The target was methylated-DNA--[protein]-cysteine S-methyltransferase from Bacillaceae, a DNA repair protein that removes alkyl groups from guanine.

Target sequence (possibly a single domain of the protein): MNYYGSIPLFDNEHVYVTCSDKGISGLFFSFDELMLQTKGTATLLENHEYIKEATKQLHEYVVQTRQNFDLPLEITGTAFQQKVWKELKTIPYGEVISYKQLASMIGQPKAVRAVGQANRRNRLPIFLPCHRVVGASKDLTGYAGAQVHLKEKLLTLEGIQVANGKVVLA

The site centred on a target helix with exposed hydrophobic and acidic side chains, together with the loop following it. The binder was a 72-residue minibinder with two helices.

Starting binder sequence: DEDEYERDEYQDLIEEIKLHIVRRFRRRLQRILRRFFGDDDEEAAKFQDRVMQAFVRELEAVFEELEKKFRR

The two are predicted to dock like this:
Amino acid sequence: MNYYGSIPLFDNEHVYVTCSDKGISGLFFSFDELMLQTKGTATLLENHEYIKEATKQLHEYVVQTRQNFDLPLEITGTAFQQKVWKELKTIPYGEVISYKQLASMIGQPKAVRAVGQANRRNRLPIFLPCHRVVGASKDLTGYAGAQVHLKEKLLTLEGIQVANGKVVLA
Amino acid sequence: DEDEYERDEYQDLIEEIKLHIVRRFRRRLQRILRRFFGDDDEEAAKFQDRVMQAFVRELEAVFEELEKKFRR
Repeated sequence: MNYYGSIPLFDNEHVYVTCSDKGISGLFFSFDELMLQTKGTATLLENHEYIKEATKQLHEYVVQTRQNFDLPLEITGTAFQQKVWKELKTIPYGEVISYKQLASMIGQPKAVRAVGQANRRNRLPIFLPCHRVVGASKDLTGYAGAQVHLKEKLLTLEGIQVANGKVVLA
Repeated sequence: DEDEYERDEYQDLIEEIKLHIVRRFRRRLQRILRRFFGDDDEEAAKFQDRVMQAFVRELEAVFEELEKKFRR
């Protein structure tokens, strides 16, 4: 049984979090994406214990009193996908790496395109920090339209300067 | 690795197609409902959500049926 809640993230923007009895199963930036991933079966239940905790921790993250999430996550995917997604958790708050670096970190330095695809298929963005992975020129590729805007907001929240769609380093 | 990459690429394309269909259907349904109920009608929004959920369930069923026919 899949449950979901709508959680304010930034001004006038909401995210949707899903859960099962095993933990938080997804975070989506639109209701249409939630519907497709749950095949139209998720039930609204904002007072579910996992949804309430995710709401609390997301609020703390947005107001910058939390840098790391401590939530039970239900991670489903291929062995390769899980390897990439587990490695995302090792990227510290306020830091970025390239897709090439991520491929090397999982021991598959030639699999950069596949790593990028796995990163884009992350069903638990923010909780598994795919936004901390950028292109070789520090561009925010892999996000389109409003999603690029959201990636920029997340990086800025974490203290990373972004200008002209690229991460700026000192 | 290459076979897994190609399967992932097909899945990405299928999901992109589904999302495109769902978003266009939602926009058209929204325009129709606004014409009959006006903006910001709460019951129209609930009706829209119910229609969208039913549409997505049928869309997924169709794509699953097609995938079974072309499975290796």

All structures and binding effects described here were predicted by computation, and none was measured.

At the start, binder helix 1 placed K18, L19 and V22 around target L36, while binder R26 formed a salt bridge with target D32. Helix 2 lay along target F31, M35, K39 and G40. Near the binder's N-terminus, E4, Y5 and D12 reached a second patch that included target T78, R113, A114, Q117 and R121. Each step mutated the best design so far.

Step 1, R23→K, was expected to leave affinity about the same. The helix 1 arginine had only grazed target S30, D32 and E33, whereas lysine kept the positive charge and rested against D32. Binder Q53 gained contact with target G40, and binder E4 lost its hydrogen bond to target T78. The mutation was not kept.

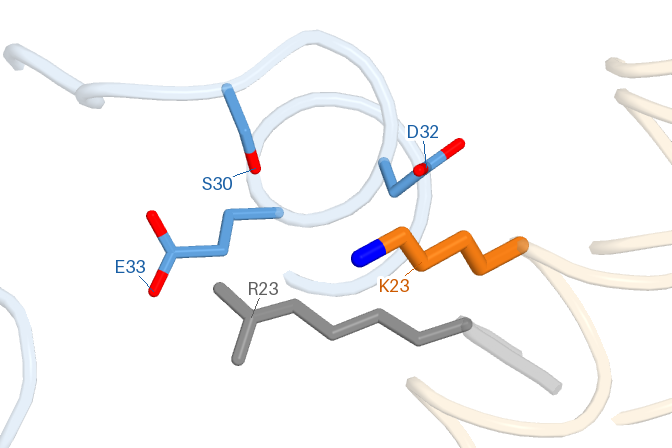
R23→K, with the old side chain in gray, the new one in orange and target S30, D32 and E33 in blue. Each close-up shows one of several predicted models, with close polar atoms joined by dashes; the discussion ignores those that don't recur across predictions.

In step 2, L19→I + E60→Y + E64→D was disfavored by the calculation and dropped. Binder L19 had touched target D32, E33 and L36, while on helix 2, E60 lay against target K39 and E64 formed a salt bridge with it. The variant could not be placed reliably. Altered branching at 19, a bulky ring at 60 or a shorter reach at 64 could each have contributed.

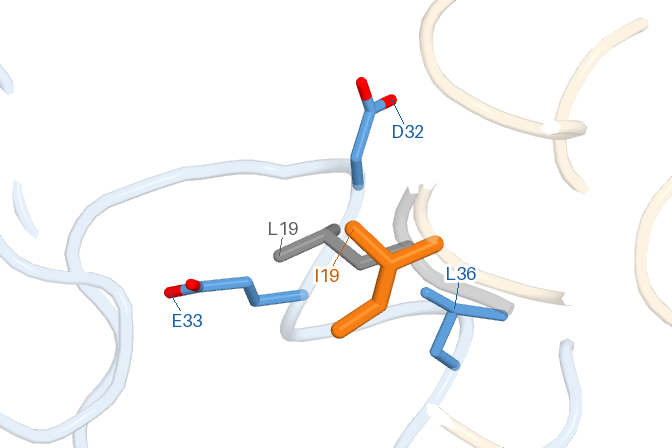
L19→I beside target D32, E33 and L36.

With E4→I in step 3, the modelled interface neither improved nor deteriorated, and the starting design stayed. Isoleucine could not replace the glutamate's hydrogen bond to target T78 and found no lasting contact, suggesting that this bond mattered little.

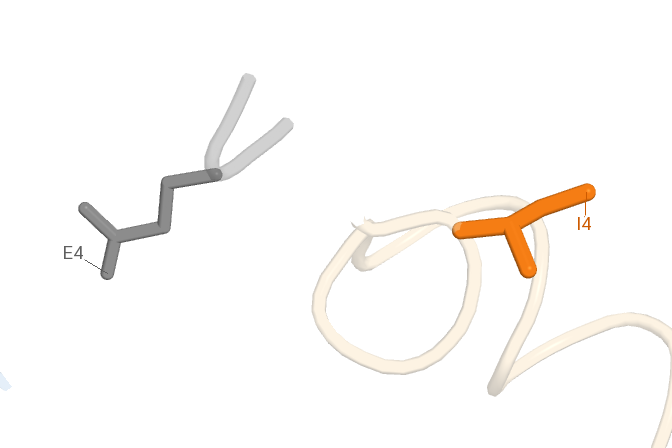
E4→I, with the old binder overlaid on the new pose and no target residue near enough to draw.

The calculation was indifferent to R23→Q in step 4, so it was not adopted. Glutamine only brushed target D32, and the loosely engaged positive charge it replaced appeared dispensable.

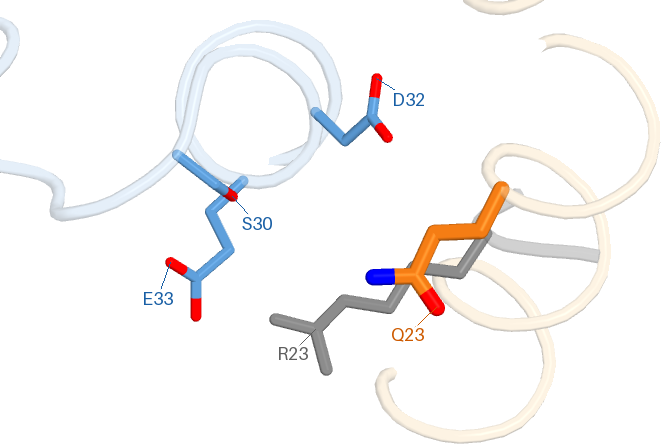
R23→Q near target S30, D32 and E33.

Step 5 made E43→R, with no appreciable change in expected affinity. Neither side chain at this helix 2 position held a contact with the target, which probably explains why a charge reversal was tolerated. Binder E4 and Y5 lost their contacts with target T78 and A114, respectively, and the variant was set aside.

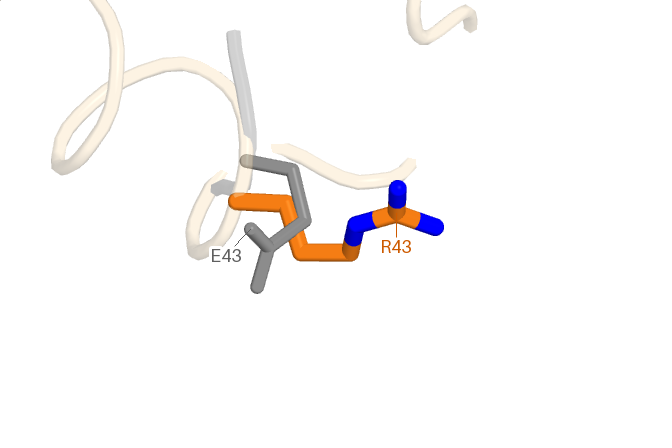
E43→R, with no target residue within drawing range.

D1→E + R23→E + R26→Q, in step 6, was expected to reduce affinity and was discarded. Binder D1, at the chain's tip, and R23 had made only marginal contacts, but R26 had paired with target D32. No dependable pose emerged. Removing that salt bridge while adding negative charge near target D32 and E33 was a plausible cause, though the mutations were not tested separately.

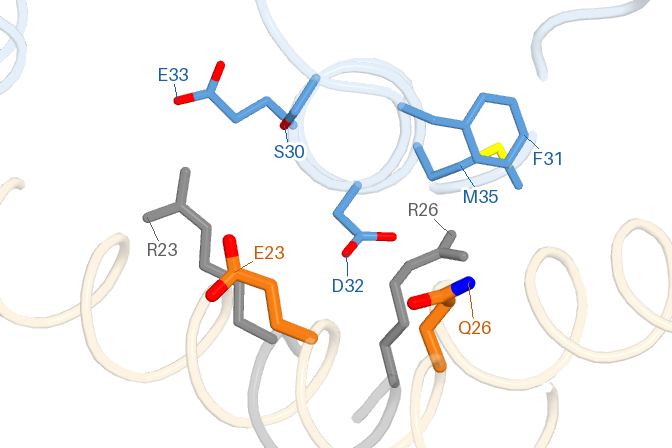
R23→E and R26→Q with target S30, F31, D32, E33 and M35.

Step 7 combined E4→R + D8→A + E9→M and was neither favored nor disfavored. Early in helix 1, R4 exchanged the hydrogen bond to target T78 for one to Q108 and lay against target F80 and A114. Binder A8 settled against target Q117, which M9 only skimmed, as the glutamate had. Binder D1 also reached target A111. These extra contacts brought no predicted benefit, and the mutations were not retained.

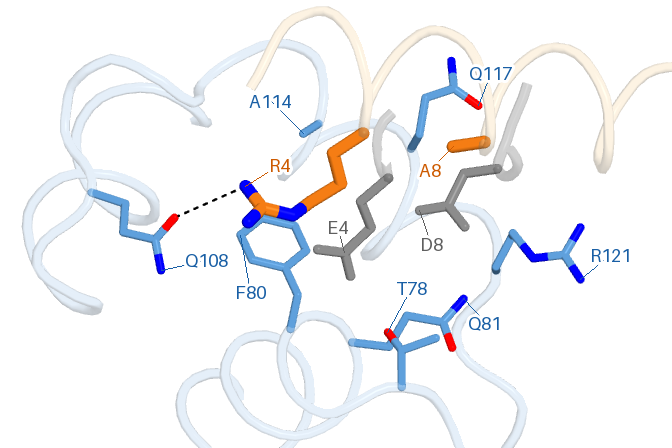
E4→R and D8→A among target T78, F80, Q108, A114, Q117 and their neighbours.

After E4→L in step 8, the modelled interface was about as good as before. Like isoleucine, leucine gave up the bond to target T78 without finding a stable partner, and binder Y5 lost contact with target A114. E4 was left in place.

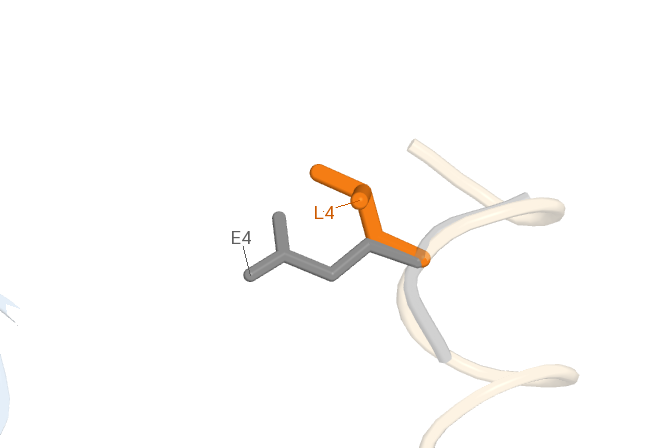
E4→L, with the old binder superimposed on the new pose and no target residue close enough to show.

Step 9, V22→I, was expected to enhance affinity greatly. In the middle of helix 1, valine had packed against target D32 and L36. Isoleucine, also β-branched but one carbon larger, kept both and reached target M35, probably filling the hydrophobic space between the helices more completely. Nearby, binder R23 gained a salt bridge to target D32, binder R26 met target F31, and binder D49 hydrogen-bonded to target Y4. Contacts from binder E4, Y5 and L19 to target T78, Q117 and E33, respectively, were lost. This became the best design so far.

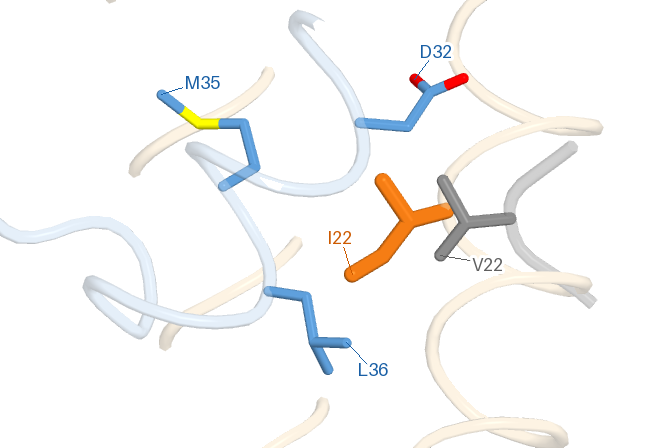
V22→I with target D32, M35 and L36.

Q11→E in step 10 made little difference to the calculation and was not carried forward. The helix 1 glutamine had been at the fringe of target R121, and glutamate formed no persistent contact despite its complementary charge.

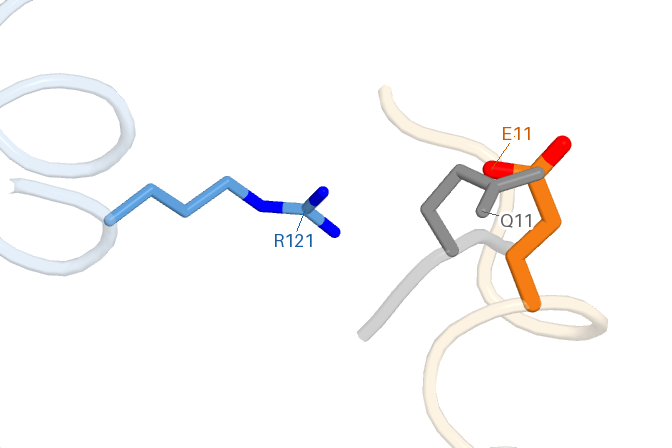
Q11→E and target R121.

With M52→W in step 11, the modelled interface deteriorated sharply. On helix 2, methionine had fitted against target F31 and M35, whereas the tryptophan variant had no well-defined pose. The large, rigid indole probably could not fit where a slender, flexible chain had. M52 stayed.

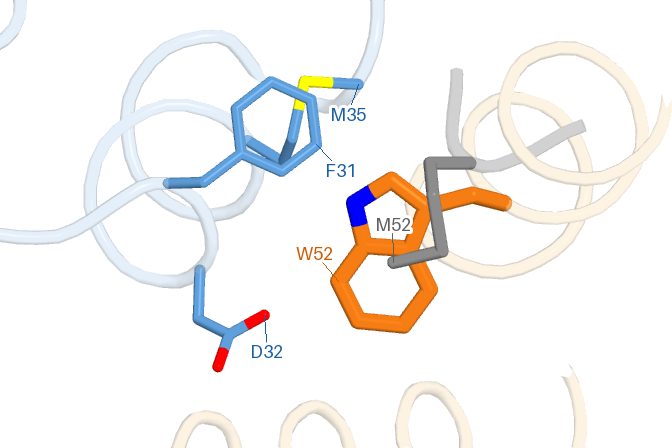
M52→W next to target F31, D32 and M35.

In step 12, R26→H was favored by the calculation. Histidine preserved the packing against target F31 and D32 and replaced the salt bridge to D32 with a hydrogen bond. Binder R23 also lost its salt bridge to that aspartate, while binder D8, L19 and D49 picked up contacts with target R121, E33 and F31, respectively. A compact ring able to donate a hydrogen bond may suit this aromatic and acidic spot better than a long, mobile arginine. H26 joined I22 in the best design so far.

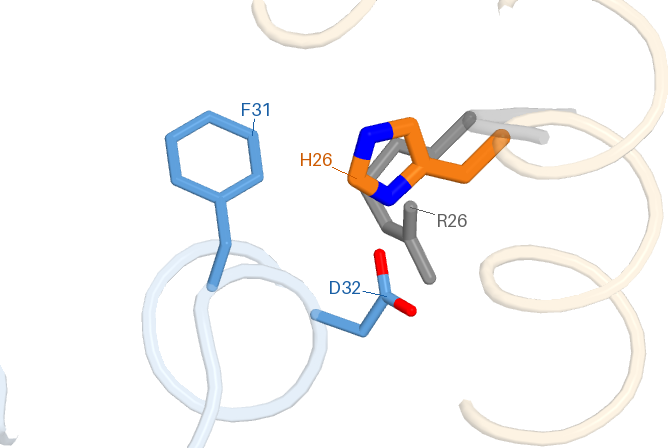
R26→H with target F31 and D32.

Step 13 introduced K18→M + D49→I + E60→S, which was expected to enhance affinity. M18 kept the lysine's contact with target L36, giving it an uncharged, hydrophobic partner. On helix 2, I49 only grazed target Y4 and F31, although the aspartate had packed against F31. S60 remained against target K39, and binder E64 regained the salt bridge to K39 seen at the start. No single mutation could be credited, and all three were carried forward.

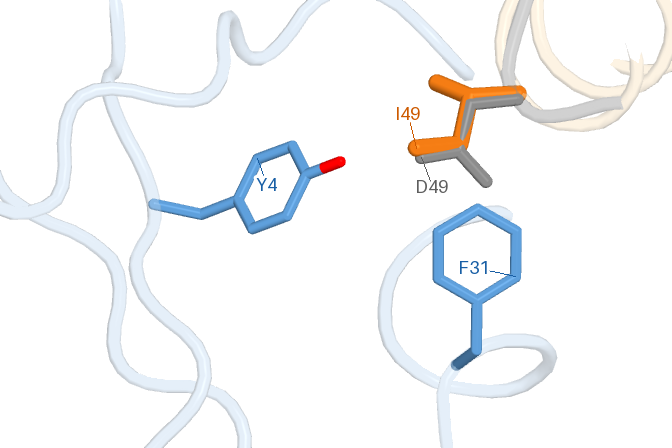
D49→I near target Y4 and F31.

The modelled interface held level with E15→D in step 14. The shorter helix 1 side chain still touched target L36 but lost the hydrogen bond to target Q37, which therefore seemed to add little. E15 was retained.

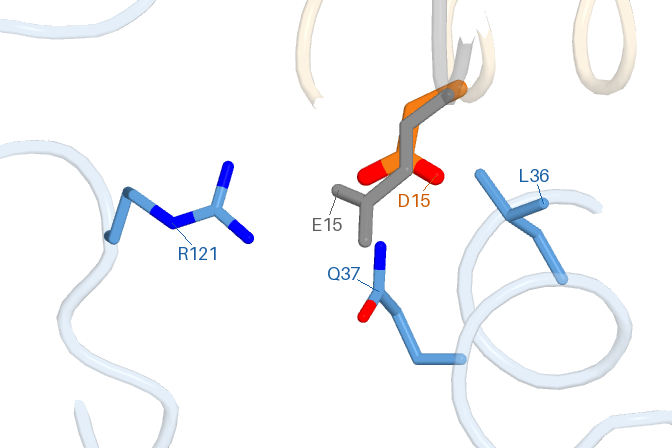
E15→D with target L36, Q37 and R121.

Step 15, D12→E, left expected affinity essentially unchanged and was not kept. The longer acid on helix 1 moved its salt bridge from target R121 to R120, apparently an even trade.

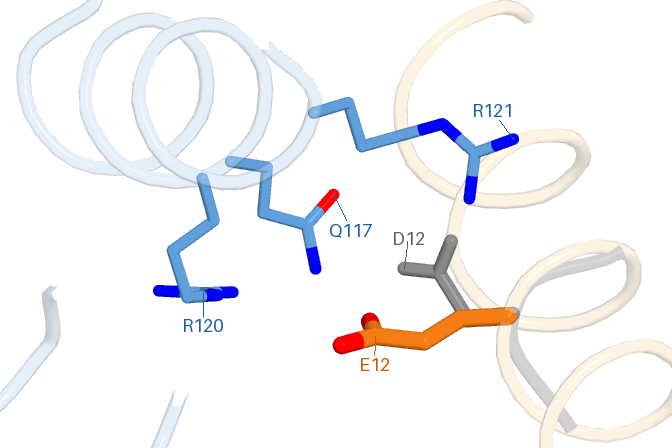
D12→E beside target Q117, R120 and R121.

R23→K returned in step 16, and the calculation again showed no preference. Arginine and lysine, both long and basic, each lay against target D32 in this background. R23 stayed.

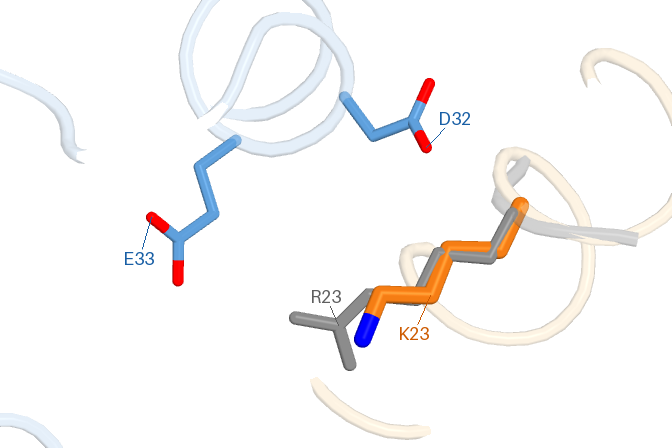
R23→K with target D32 and E33.

In step 17, H26→Y was strongly disfavored by the calculation and rejected. Tyrosine still touched target F31 but lost both the packing and the hydrogen bond with target D32, perhaps because its hydroxyl lay too far out on the larger ring. A renewed salt bridge from binder R23 to target D32 and a contact between binder D8 and target Q117 did not compensate.

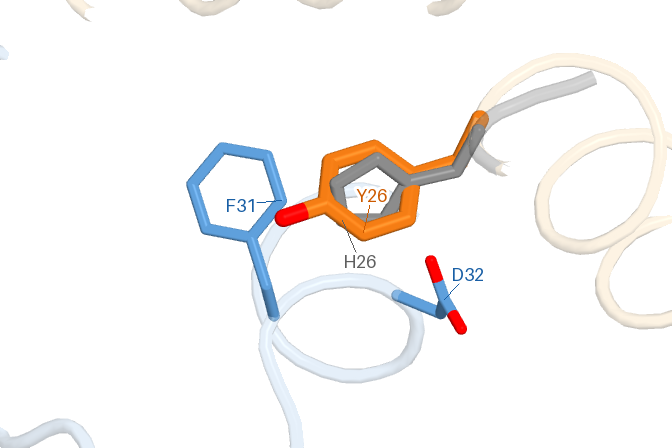
H26→Y beside target F31 and D32.

Step 18, E15→A + I22→Q + R57→A, was expected to reduce affinity greatly and was not kept. Binder E15 had engaged target L36 and Q37, I22 had rested on target D32 and L36, and R57 on helix 2 had hydrogen-bonded to the backbone of target G40. The variant's placement was too uncertain to assign new contacts. A polar amide at position 22 was a likely liability in light of step 9, but the two alanines also removed hydrogen-bonding groups and may have shared the blame.

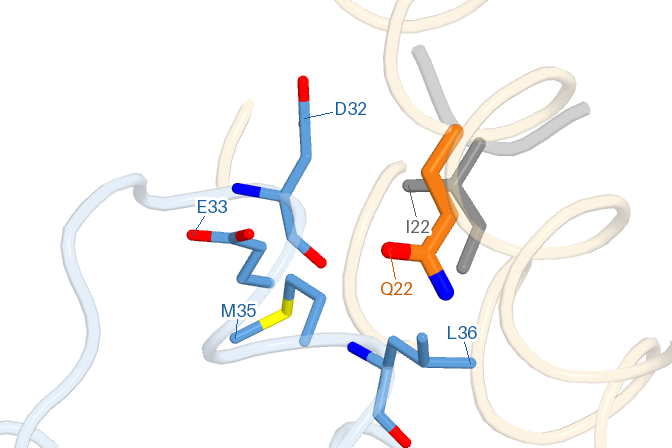
I22→Q, with the variant laid onto the earlier design's pose beside target D32, E33, M35 and L36.

The best design overall came from step 13 and carried K18→M + V22→I + R26→H + D49→I + E60→S. The calculation strongly favored it over the start, and its interface was predicted with confidence.

Final binder sequence: DEDEYERDEYQDLIEEIMLHIIRRFHRRLQRILRRFFGDDDEEAAKFQIRVMQAFVRELSAVFEELEKKFRR

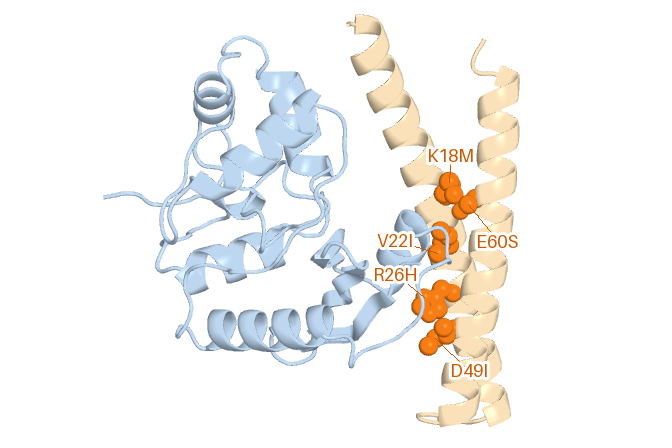
The whole final complex, with the target in pale blue, the binder in pale orange and side chains that differ from the start as orange spheres.

Taken together, the predictions favored a binder that covered the target helix from F31 to L36 with closely fitting hydrophobic side chains. Binder M18, L19 and I22 surrounded target L36, binder M52 met target F31, and binder V56 lay over target M35. The clearest individual preferences were for isoleucine at 22 and for histidine at 26, where one compact side chain could both touch target F31 and hydrogen-bond to target D32. Along the adjoining loop, the favored design used polar groups: binder Q53 bonded to the backbone of target G40 and A42, binder R57 to that of G40, and binder S60 and E64 engaged target K39. These loop contacts were not tested singly.

The predictions argued against oversized rings, namely tryptophan at 52 and tyrosine at 26. Less certainly, since the evidence came from combined mutations, they also disfavored a polar residue at 22 and a shift toward negative charge facing target D32. The single substitutions tried at binder positions 4, 11, 12, 15, 23 and 43 made little difference, so a close fit at the central target helix appeared to matter more than added contacts at the edges.